Client: The target is the KEOPS complex Pcc1-like subunit from Methanobacteriales: MKIKATITFCYQNDKQAEVAFKSLLPDNMGYLESRQSHNSLICNLKGKSLKTILSTADDLIFSEMLVEKVLEIQ

The starting antibody Fv, with heavy (HC) and light (LC) chains each numbered sequentially, is: VH: QVQLVQSGAEVKKPGSSVKVSCKASGYTFTSYIIHWVRQAPGQGLEWIGVISPSFGAAAYNQKFKGRATITADKSTSTAYMELSSLRSEDTAVYYCARWRKKPPDSPRDVAVWGQGTLVTVSS VL: QIQLTQSPSSLSASVGDRVTITCSASSSDFFVYWYQQKPGKAPKAWIYKGSNLASGVPSRFSGSGSGTDYTLTISSLQPEDFATYYCQQSSGGSWTFGGGTKVEIK

Here is the predicted structure of the unmutated complex.
């Protein structure tokens, strides 16, 4: 079984998305594909089981919540 | 080889603070997260909180909010856990543990633990 | 939120016995991990993602289960297996541990 998922974080502007993309890049490199498109951070997840996808998504969302704590946009 | 080396044992008075260090080596410090766990004598494992060294942001078990502060210094590859307003029930061995940020289908999906730091709170 | 209930809290068994420890999780969405801890030592990763043995773990150990019910089994108990075993889940960045199962040799 191959499962693909996409999680897109939409920010209020390109700068927020840029900060989020750069902050998460060390975490994401080698594990999932991510890119910035304007005010969006687009993350592509792959796995062979639903538990793998859930674990990947859970870790990604947690990391993004941490990034929001340090974003100067608040 | 991956190593987490913690600071030495401490004896503290009630009402004081303690700061335990956890120096990481053998891997890229900013690519993993660090959990803190404690174990009172004869008791089970209790989660304190977690930090992402790359962001410097931490999250806490609600039980410790207001008393625990978890930080990381990227330049020294060292994480810290500070617990304030110490009480006798805070007597425990405190552990740091490295955990993955990225959950691939990989044999690297295991925690690596520090050796533990005994903190004794007594008058 | 996540609760892990380990059973039994302790057991006493003879060398060569088959030993089974259970971990009932309140959530089926995440993997269960197992740790071995000997007195005075840090926990060691033992079984990851429910059934995979960590490096150096003897083949007499196995992990099984799905959904909410997980087991750690020792097919033939050895003296070096005297330890406390903990199950764990990670969700939302938080770690939750079971209460532990202390394995004693008769």
């Amino acid at each position: 079984m191959k499962i693909k998922a996409t999680i897109t974080f939409c920010y209020q502007n390109d700068k927020q998305a840029e900060v989020a993309f750069k902050s998460l890049l060390p975490d994401n490199m080698g594990y999932l594909e991510s890119r910035q498109s304007h005010n969006s951070l687009i993350c592509n997840l792959k796995g062979k089981s639903l538990k793998t996808i859930l674990s990947t998504a859970d870790d990604l969302i947690f990391s993004e919540m941490l990034v929001e704590k340090v974003l100067e946009i608040q | 080889q991956v190593q987490l080396v913690q600071s030495g044992a401490e004896v503290k008075k009630p009402g004081s603070s303690v700061k335990v260090s956890c120096k990481a080596s053998g891997y890229t410090f900013t690519s993993y997260i660090i959990h803190w766990v404690r174990q009172a004598p004869g008791q089970g494992l209790e989660w304190i909180g977690v930090i992402s060294p790359s962001f410097g942001a931490a999250a806490y078990n609600q039980k410790f909010k207001g008393r625990a502060t978890i930080t990381a210094d990227k330049s020294t590859s060292t994480a810290y856990m500070e617990l304030s307003s110490l009480r006798s029930e805070d007597t425990a061995v405190y552990y740091c543990a490295r955990w993955r940020k990225k959950p691939p289908d990989s044999p690297r999906d295991v925690a690596v633990w520090g050796q533990g730091t005994l903190v004794t709170v007594s008058s | 939120q996540i609760q892990l209930t380990q059973s039994p809290s302790s057991l006493s068994a003879s060398v060569g016995d088959r030993v089974t420890i259970t971990c009932s999780a309140s959530s089926s969405d995440f993997f269960v991990y197992w740790y071995q801890q000997k007195p005075g030592k840090a926990p060691k990763a033992w079984i990851y993602k429910g059934s995979n043995l960590a490096s150096g773990v003897p083949s007499r150990f196995s992990g099984s289960g799905s959904g909410t019910d997980y087991t750690l089994t020792i097919s033939s108990l050895q003296p070096e297996d005297f330890a406390t075993y903990y199950c764990q889940q990670s969700s939302g960045g938080s770690w939750t541990f079971g209460g532990g199962t202390k394995v004693e040799i008769k």

Consultant: All structures and outcomes here are computed predictions, not measurements.

Client: What happens with tyrosine in place of HC Ala58 and glutamate in place of LC Phe31?

Consultant: Predicted affinity decreases sharply. Originally, HC Ala58's backbone hydrogen-bonds to target Lys69, and LC Phe31 rests against target Lys51. This candidate yields no reliable complex, so the cause is unclear.

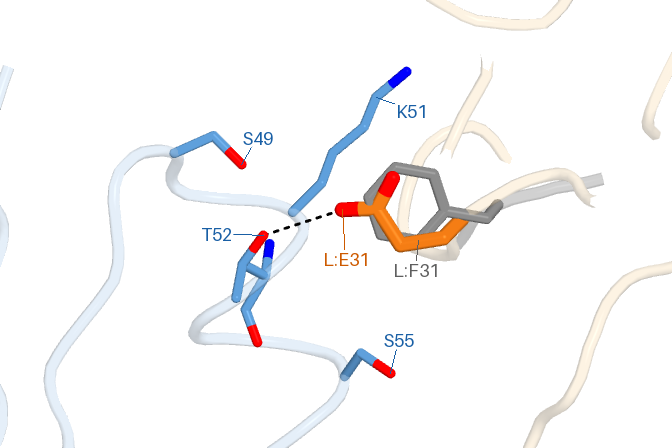
Glutamate in place of LC Phe31 near target Lys51, with the old side chain gray, the new orange and target residues blue. The close-ups each come from a single predicted structure, whose polar contacts are dashed; the text follows the consensus of the predictions, so the two can differ.

Client: And valine in place of LC Asp29, with histidine in place of LC Phe31?

Consultant: It underperforms the start in silico. The original residues touch target Leu54 and Lys51, respectively, but their replacements cannot be placed with confidence.

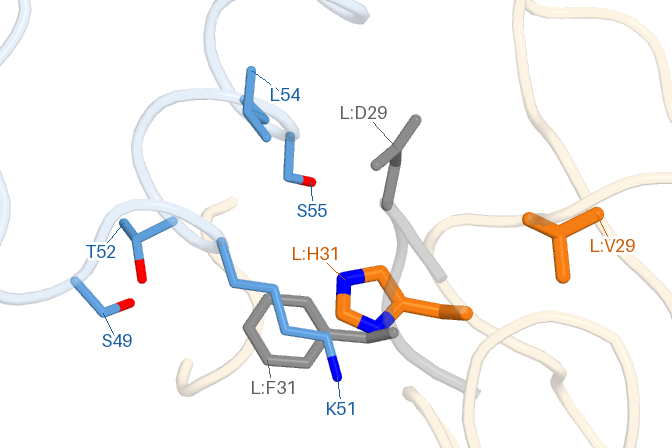
Histidine in place of LC Phe31 and valine in place of LC Asp29, near target Lys51 and Leu54.

Client: What about isoleucine in place of HC Ala57 and valine in place of HC Lys101?

Consultant: By the model, it is less likely to bind. HC Ala57 touches target Leu66, and HC Lys101 forms a salt bridge with target Asp27 that valine cannot make. The new geometry is too uncertain to blame either mutation.

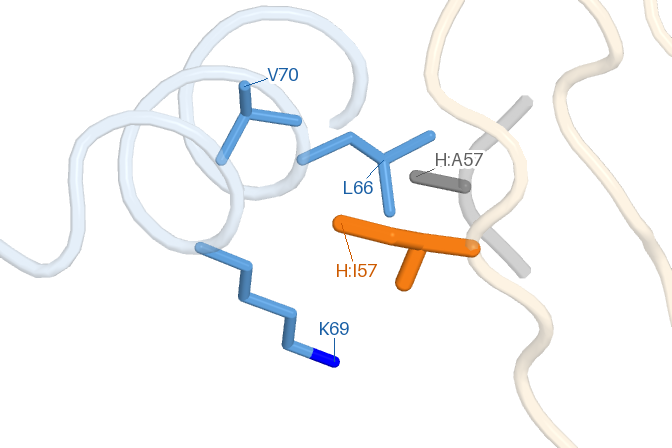
Isoleucine in place of HC Ala57, near target Leu66 and Lys69.

Client: Arginine in place of HC Lys102, with aspartate in place of LC Gly50?

Consultant: Predicted affinity increases greatly, making this the running best. The lysine hydrogen-bonds to the target backbone at Asp27 and Met29; arginine instead lies against target Asp27, Tyr31 and Asp59. LC Asp50 adds a salt bridge to target Lys51 where glycine has no lasting contact. LC Phe31 also gains contacts, while HC Asp105 loses target Thr52. Both new residues meet opposite charges, so either or both may help.

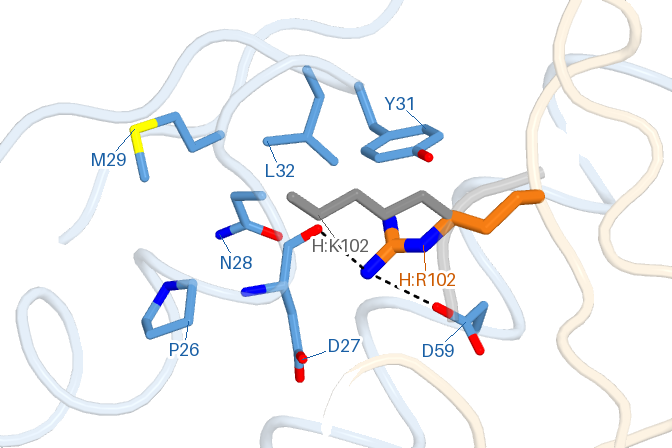
Arginine in place of HC Lys102, near target Asp27, Tyr31 and Asp59.

Client: How about tyrosine in place of HC Ile33 and leucine in place of HC Phe55?

Consultant: This outperforms the running best in silico, and both mutations carry forward. Unlike isoleucine, tyrosine steadily reaches the target, touching Phe62 and hydrogen-bonding to Asp59, which HC Arg102's backbone now bonds to as well. Leucine keeps target Leu66 and Val67 but gives up Ser23, Leu24 and Ser63. The gains plausibly outweigh those losses.

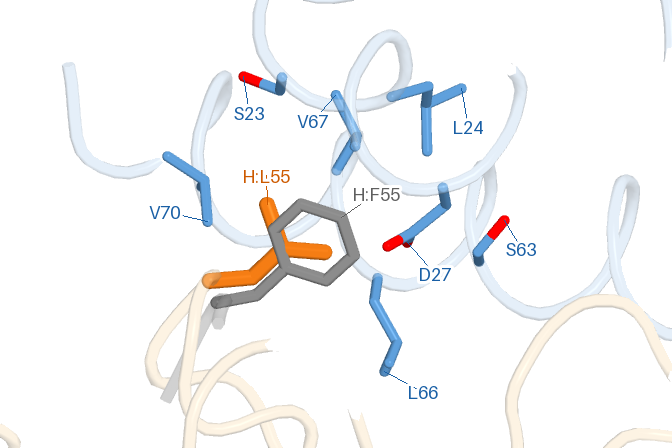
Leucine in place of HC Phe55, near target Leu66 and Val67.

Client: Glutamine in place of HC Arg100, and valine in place of HC Lys101?

Consultant: Predicted affinity is essentially unchanged, so neither is kept. Glutamine preserves the hydrogen bond to target Tyr31, and valine touches target Asp27 without the salt bridge. Polar bonds to target Asp59 disappear, perhaps offset by new packing elsewhere.

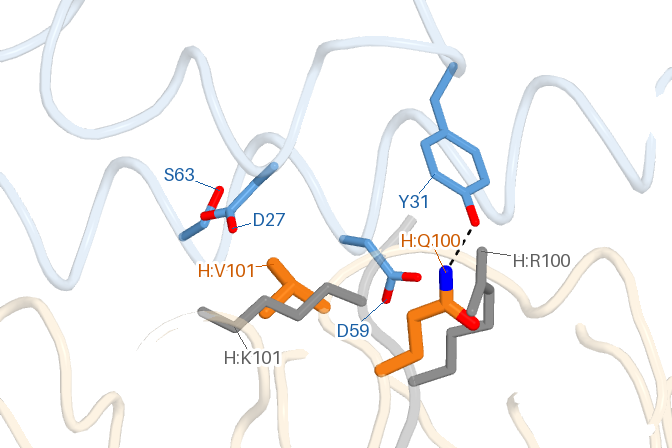
Valine in place of HC Lys101 and glutamine in place of HC Arg100, near target Asp27 and Tyr31.

Client: What of methionine in place of HC Pro104 and valine in place of LC Gly93?

Consultant: The candidate underperforms badly in silico. Methionine keeps proline's contact with target Tyr31 and adds Thr56, while valine presses on target Phe62, which glycine only grazes. These contacts don't explain the drop; proline's rigidity or glycine's flexibility may matter to loop shape.

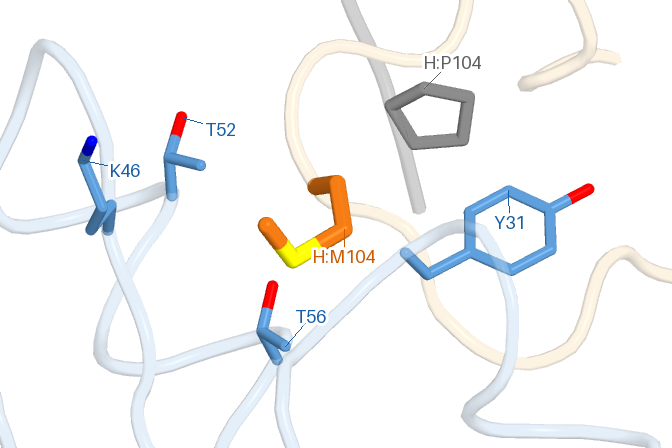
Methionine in place of HC Pro104, near target Tyr31 and Thr56, with the old binder overlaid on the new pose.

Client: Glutamine in place of LC Asp29, with arginine in place of LC Phe30?

Consultant: It ties in silico, and the running best stands. Glutamine retains target Leu54 and adds Leu50. Arginine replaces packing against target Asp58 with a salt bridge, which may only repay the cost of shedding water.

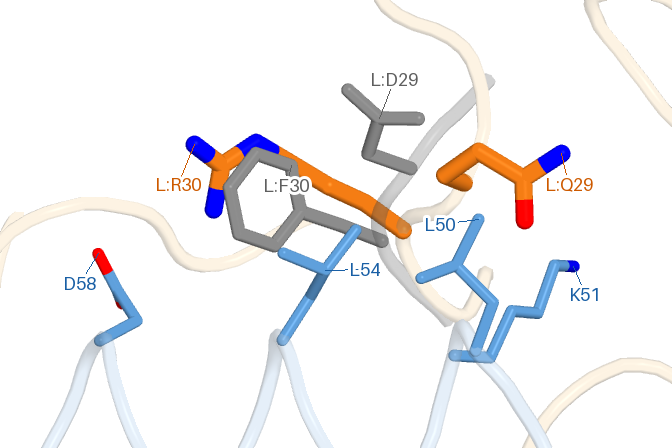
Glutamine in place of LC Asp29 and arginine in place of LC Phe30, near target Leu54 and Asp58.

Client: And isoleucine in place of HC Ala59, with tyrosine in place of LC Phe31?

Consultant: Binding is about as likely, by the model, so neither carries forward. Isoleucine extends from target Phe62 to Met65, and tyrosine keeps the ring's contacts while hydrogen-bonding to target Thr52. However, HC Ala58 loses its backbone bond to target Lys69.

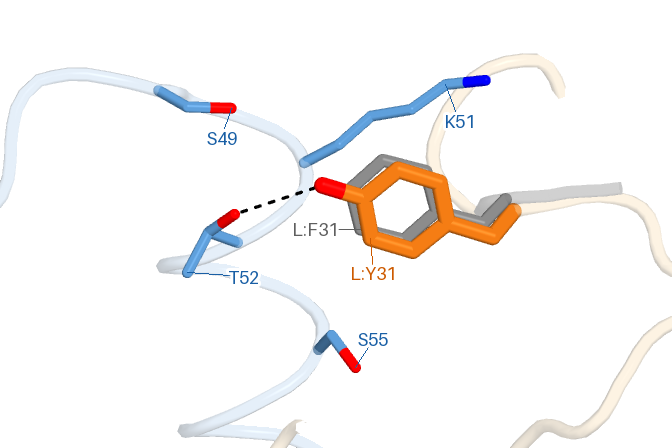
Tyrosine in place of LC Phe31, near target Lys51, Thr52 and Ser55.

Client: Tyrosine in place of HC Leu55, and lysine in place of LC Gly93?

Consultant: Predicted affinity decreases steeply. Tyrosine keeps leucine's contacts, touches target Ser23 and hydrogen-bonds to target Asp27. Lysine reaches beyond glycine to form a salt bridge with target Asp59, but HC Tyr33 and HC Arg102 lose their hydrogen bonds to that residue. Lysine may displace them, or the loop may need glycine.

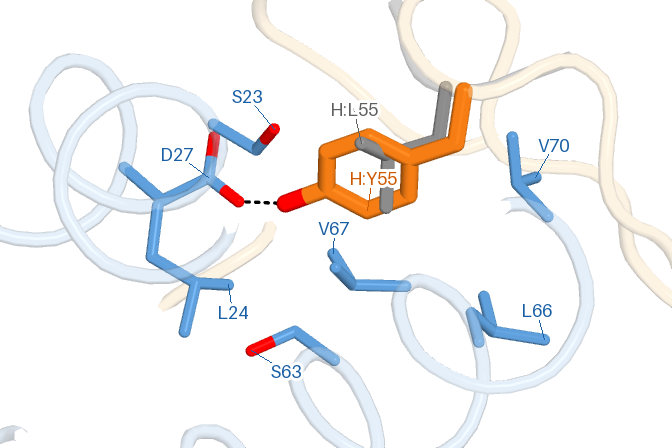
Tyrosine in place of HC Leu55, near target Ser23, Asp27 and Leu66.

Client: What about aspartate in place of HC Ser52 and lysine in place of HC Arg100?

Consultant: This candidate is more likely to bind, by the model, and becomes the running best. Serine only brushes target Leu66, whereas aspartate sits near target Asp27, a normally unfavorable pairing of like charges. Lysine trades arginine's hydrogen bond to target Tyr31 for packing, and HC Pro103's backbone now bonds to that tyrosine. HC Tyr33 gains target Leu66. Target Asp59 loses polar bonds, though its backbone gains one from HC Arg102. These mixed changes don't clearly explain the gain.

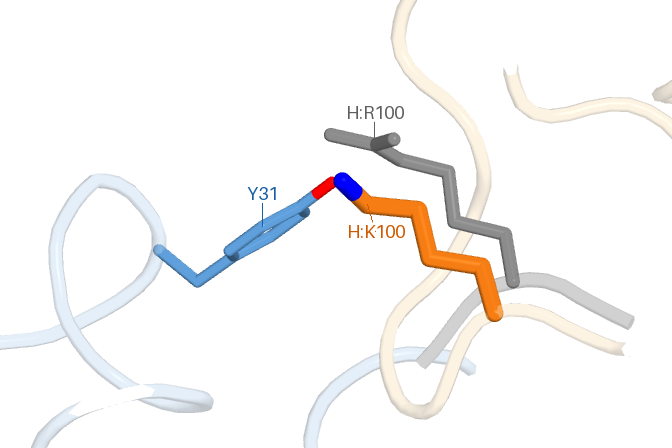
Lysine in place of HC Arg100, near target Tyr31.

Client: Serine in place of HC Ala57, with tyrosine in place of LC Ser91?

Consultant: Predicted affinity holds level, and neither is adopted. Serine keeps alanine's packing and hydrogen-bonds to target Leu66's backbone; tyrosine firms up a faint contact with target Asp58. Losing HC Lys101's salt bridge to target Asp27 may cancel those gains.

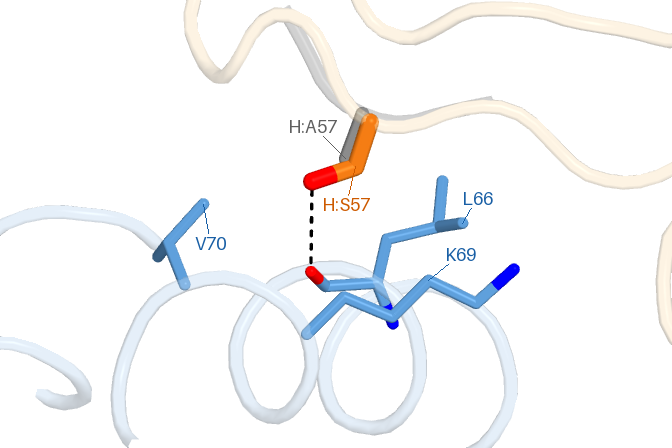
Serine in place of HC Ala57, near target Leu66 and Lys69.

Client: Isoleucine in place of HC Asp105, and leucine in place of LC Gly92?

Consultant: It merely matches the running best in silico. Isoleucine still touches target Tyr31 but loses the hydrogen bond. Leucine preserves the backbone bond to target Asp58 and packs against it and target Ile61, while LC Phe30 loses that aspartate.

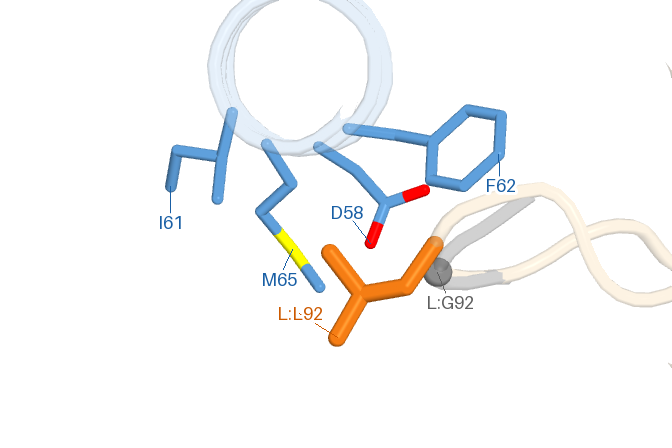
Leucine in place of LC Gly92, near target Asp58 and Ile61.

Client: How do isoleucine in place of HC Asp52 and leucine in place of HC Pro103 fare?

Consultant: Predicted affinity decreases. Isoleucine removes the like-charge pairing and meets target Phe62, Ser63 and Leu66. Yet leucine loses proline's backbone bond to target Tyr31 and its packing against target Ser55, Thr56 and Asp59, while HC Leu55 loses target Leu66 and Val70. Those losses may dominate, despite new hydrogen bonds elsewhere.

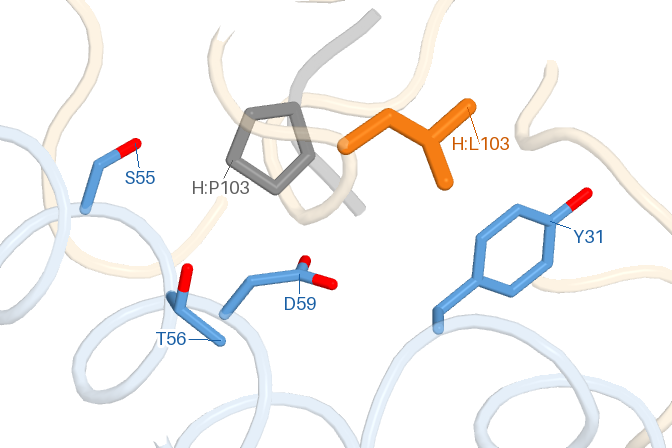
Leucine in place of HC Pro103, near target Tyr31, Thr56 and Asp59.

Client: Glutamine in place of HC Ala57, with tyrosine in place of LC Phe30?

Consultant: The model finds binding about equally likely, so neither stays. Glutamine adds target Val70 to alanine's contacts. Tyrosine exchanges packing against target Asp58 for a backbone hydrogen bond to target Lys51, and HC Tyr33 loses target Leu66.

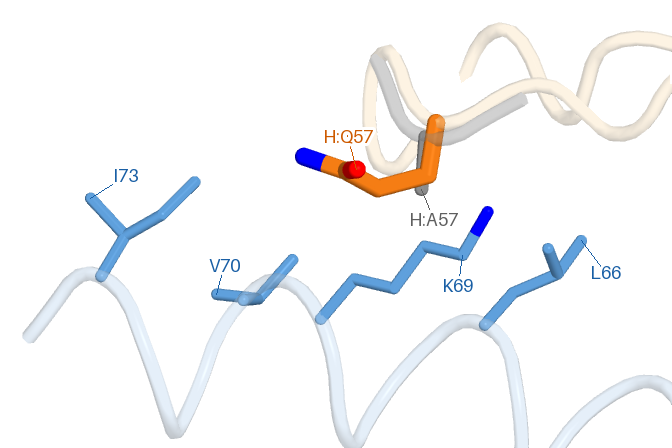
Glutamine in place of HC Ala57, near target Leu66, Lys69 and Val70.

Client: And threonine in place of HC Ala58, with glutamate in place of HC Asp105?

Consultant: Predicted affinity stays about the same, leaving the running best intact. Threonine's backbone hydrogen-bonds to target Lys69, which alanine now only skims. Glutamate touches target Tyr31 without aspartate's hydrogen bond, apparently an even trade.

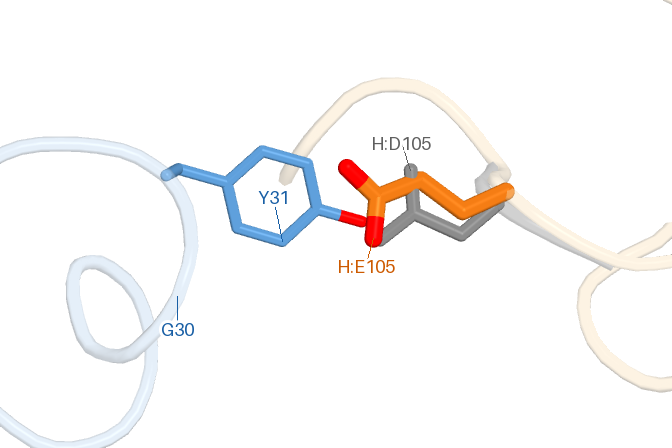
Glutamate in place of HC Asp105, near target Gly30 and Tyr31.

Client: Serine in place of HC Arg102, and glutamine in place of LC Phe31?

Consultant: It is far less likely to bind, by the model. In the running best, arginine lies against target Asp27, Tyr31, Asp59 and Leu60, and hydrogen-bonds to target Asn28, Ser63 and the Asp59 backbone. Serine scarcely reaches this site. Glutamine keeps target Lys51 and bonds to target Ser55, but loses the ring's broader packing. Arginine's loss probably matters, though the mutations are not separated.

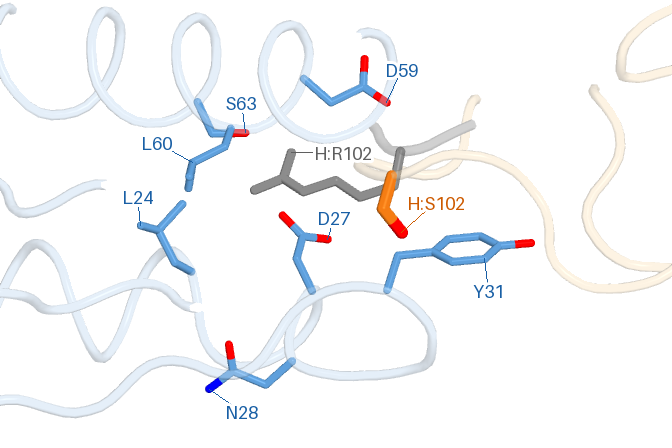
Serine in place of HC Arg102, near target Asp27, Asn28, Asp59 and Ser63.

Client: Which design is best overall?

Consultant: The one combining HC Tyr33, Asp52, Leu55, Lys100 and Arg102 with LC Asp50, which far outperforms the start in silico: VH: QVQLVQSGAEVKKPGSSVKVSCKASGYTFTSYYIHWVRQAPGQGLEWIGVIDPSLGAAAYNQKFKGRATITADKSTSTAYMELSSLRSEDTAVYYCARWKKRPPDSPRDVAVWGQGTLVTVSS VL: QIQLTQSPSSLSASVGDRVTITCSASSSDFFVYWYQQKPGKAPKAWIYKDSNLASGVPSRFSGSGSGTDYTLTISSLQPEDFATYYCQQSSGGSWTFGGGTKVEIK

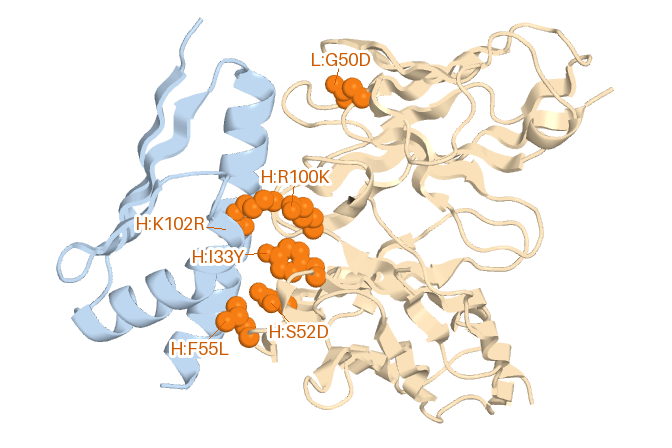
The final complex, with the target pale blue, the binder pale orange and side chains that differ from the start as orange spheres.

Client: What does this target want from a binder?

Consultant: Mutations come in pairs, so individual roles are inferred. The predictions favor complementary charges: arginine at HC 102, long and rich in hydrogen-bond donors, beside target Asp27 and Asp59, and aspartate at LC 50 facing target Lys51. They favor covering the target's hydrophobic Phe62, Leu66 and Val67 with HC Tyr33 and Leu55, keeping HC Pro103 against target Tyr31, and phenylalanine or tyrosine at LC 31.

HC 57, HC 105 and LC 30 appear tolerant. The predictions argue against shortening HC Arg102, putting glutamate, histidine or glutamine at LC 31, or replacing HC Pro103, HC Pro104 or LC Gly93 with larger residues, even when the candidate gains contacts.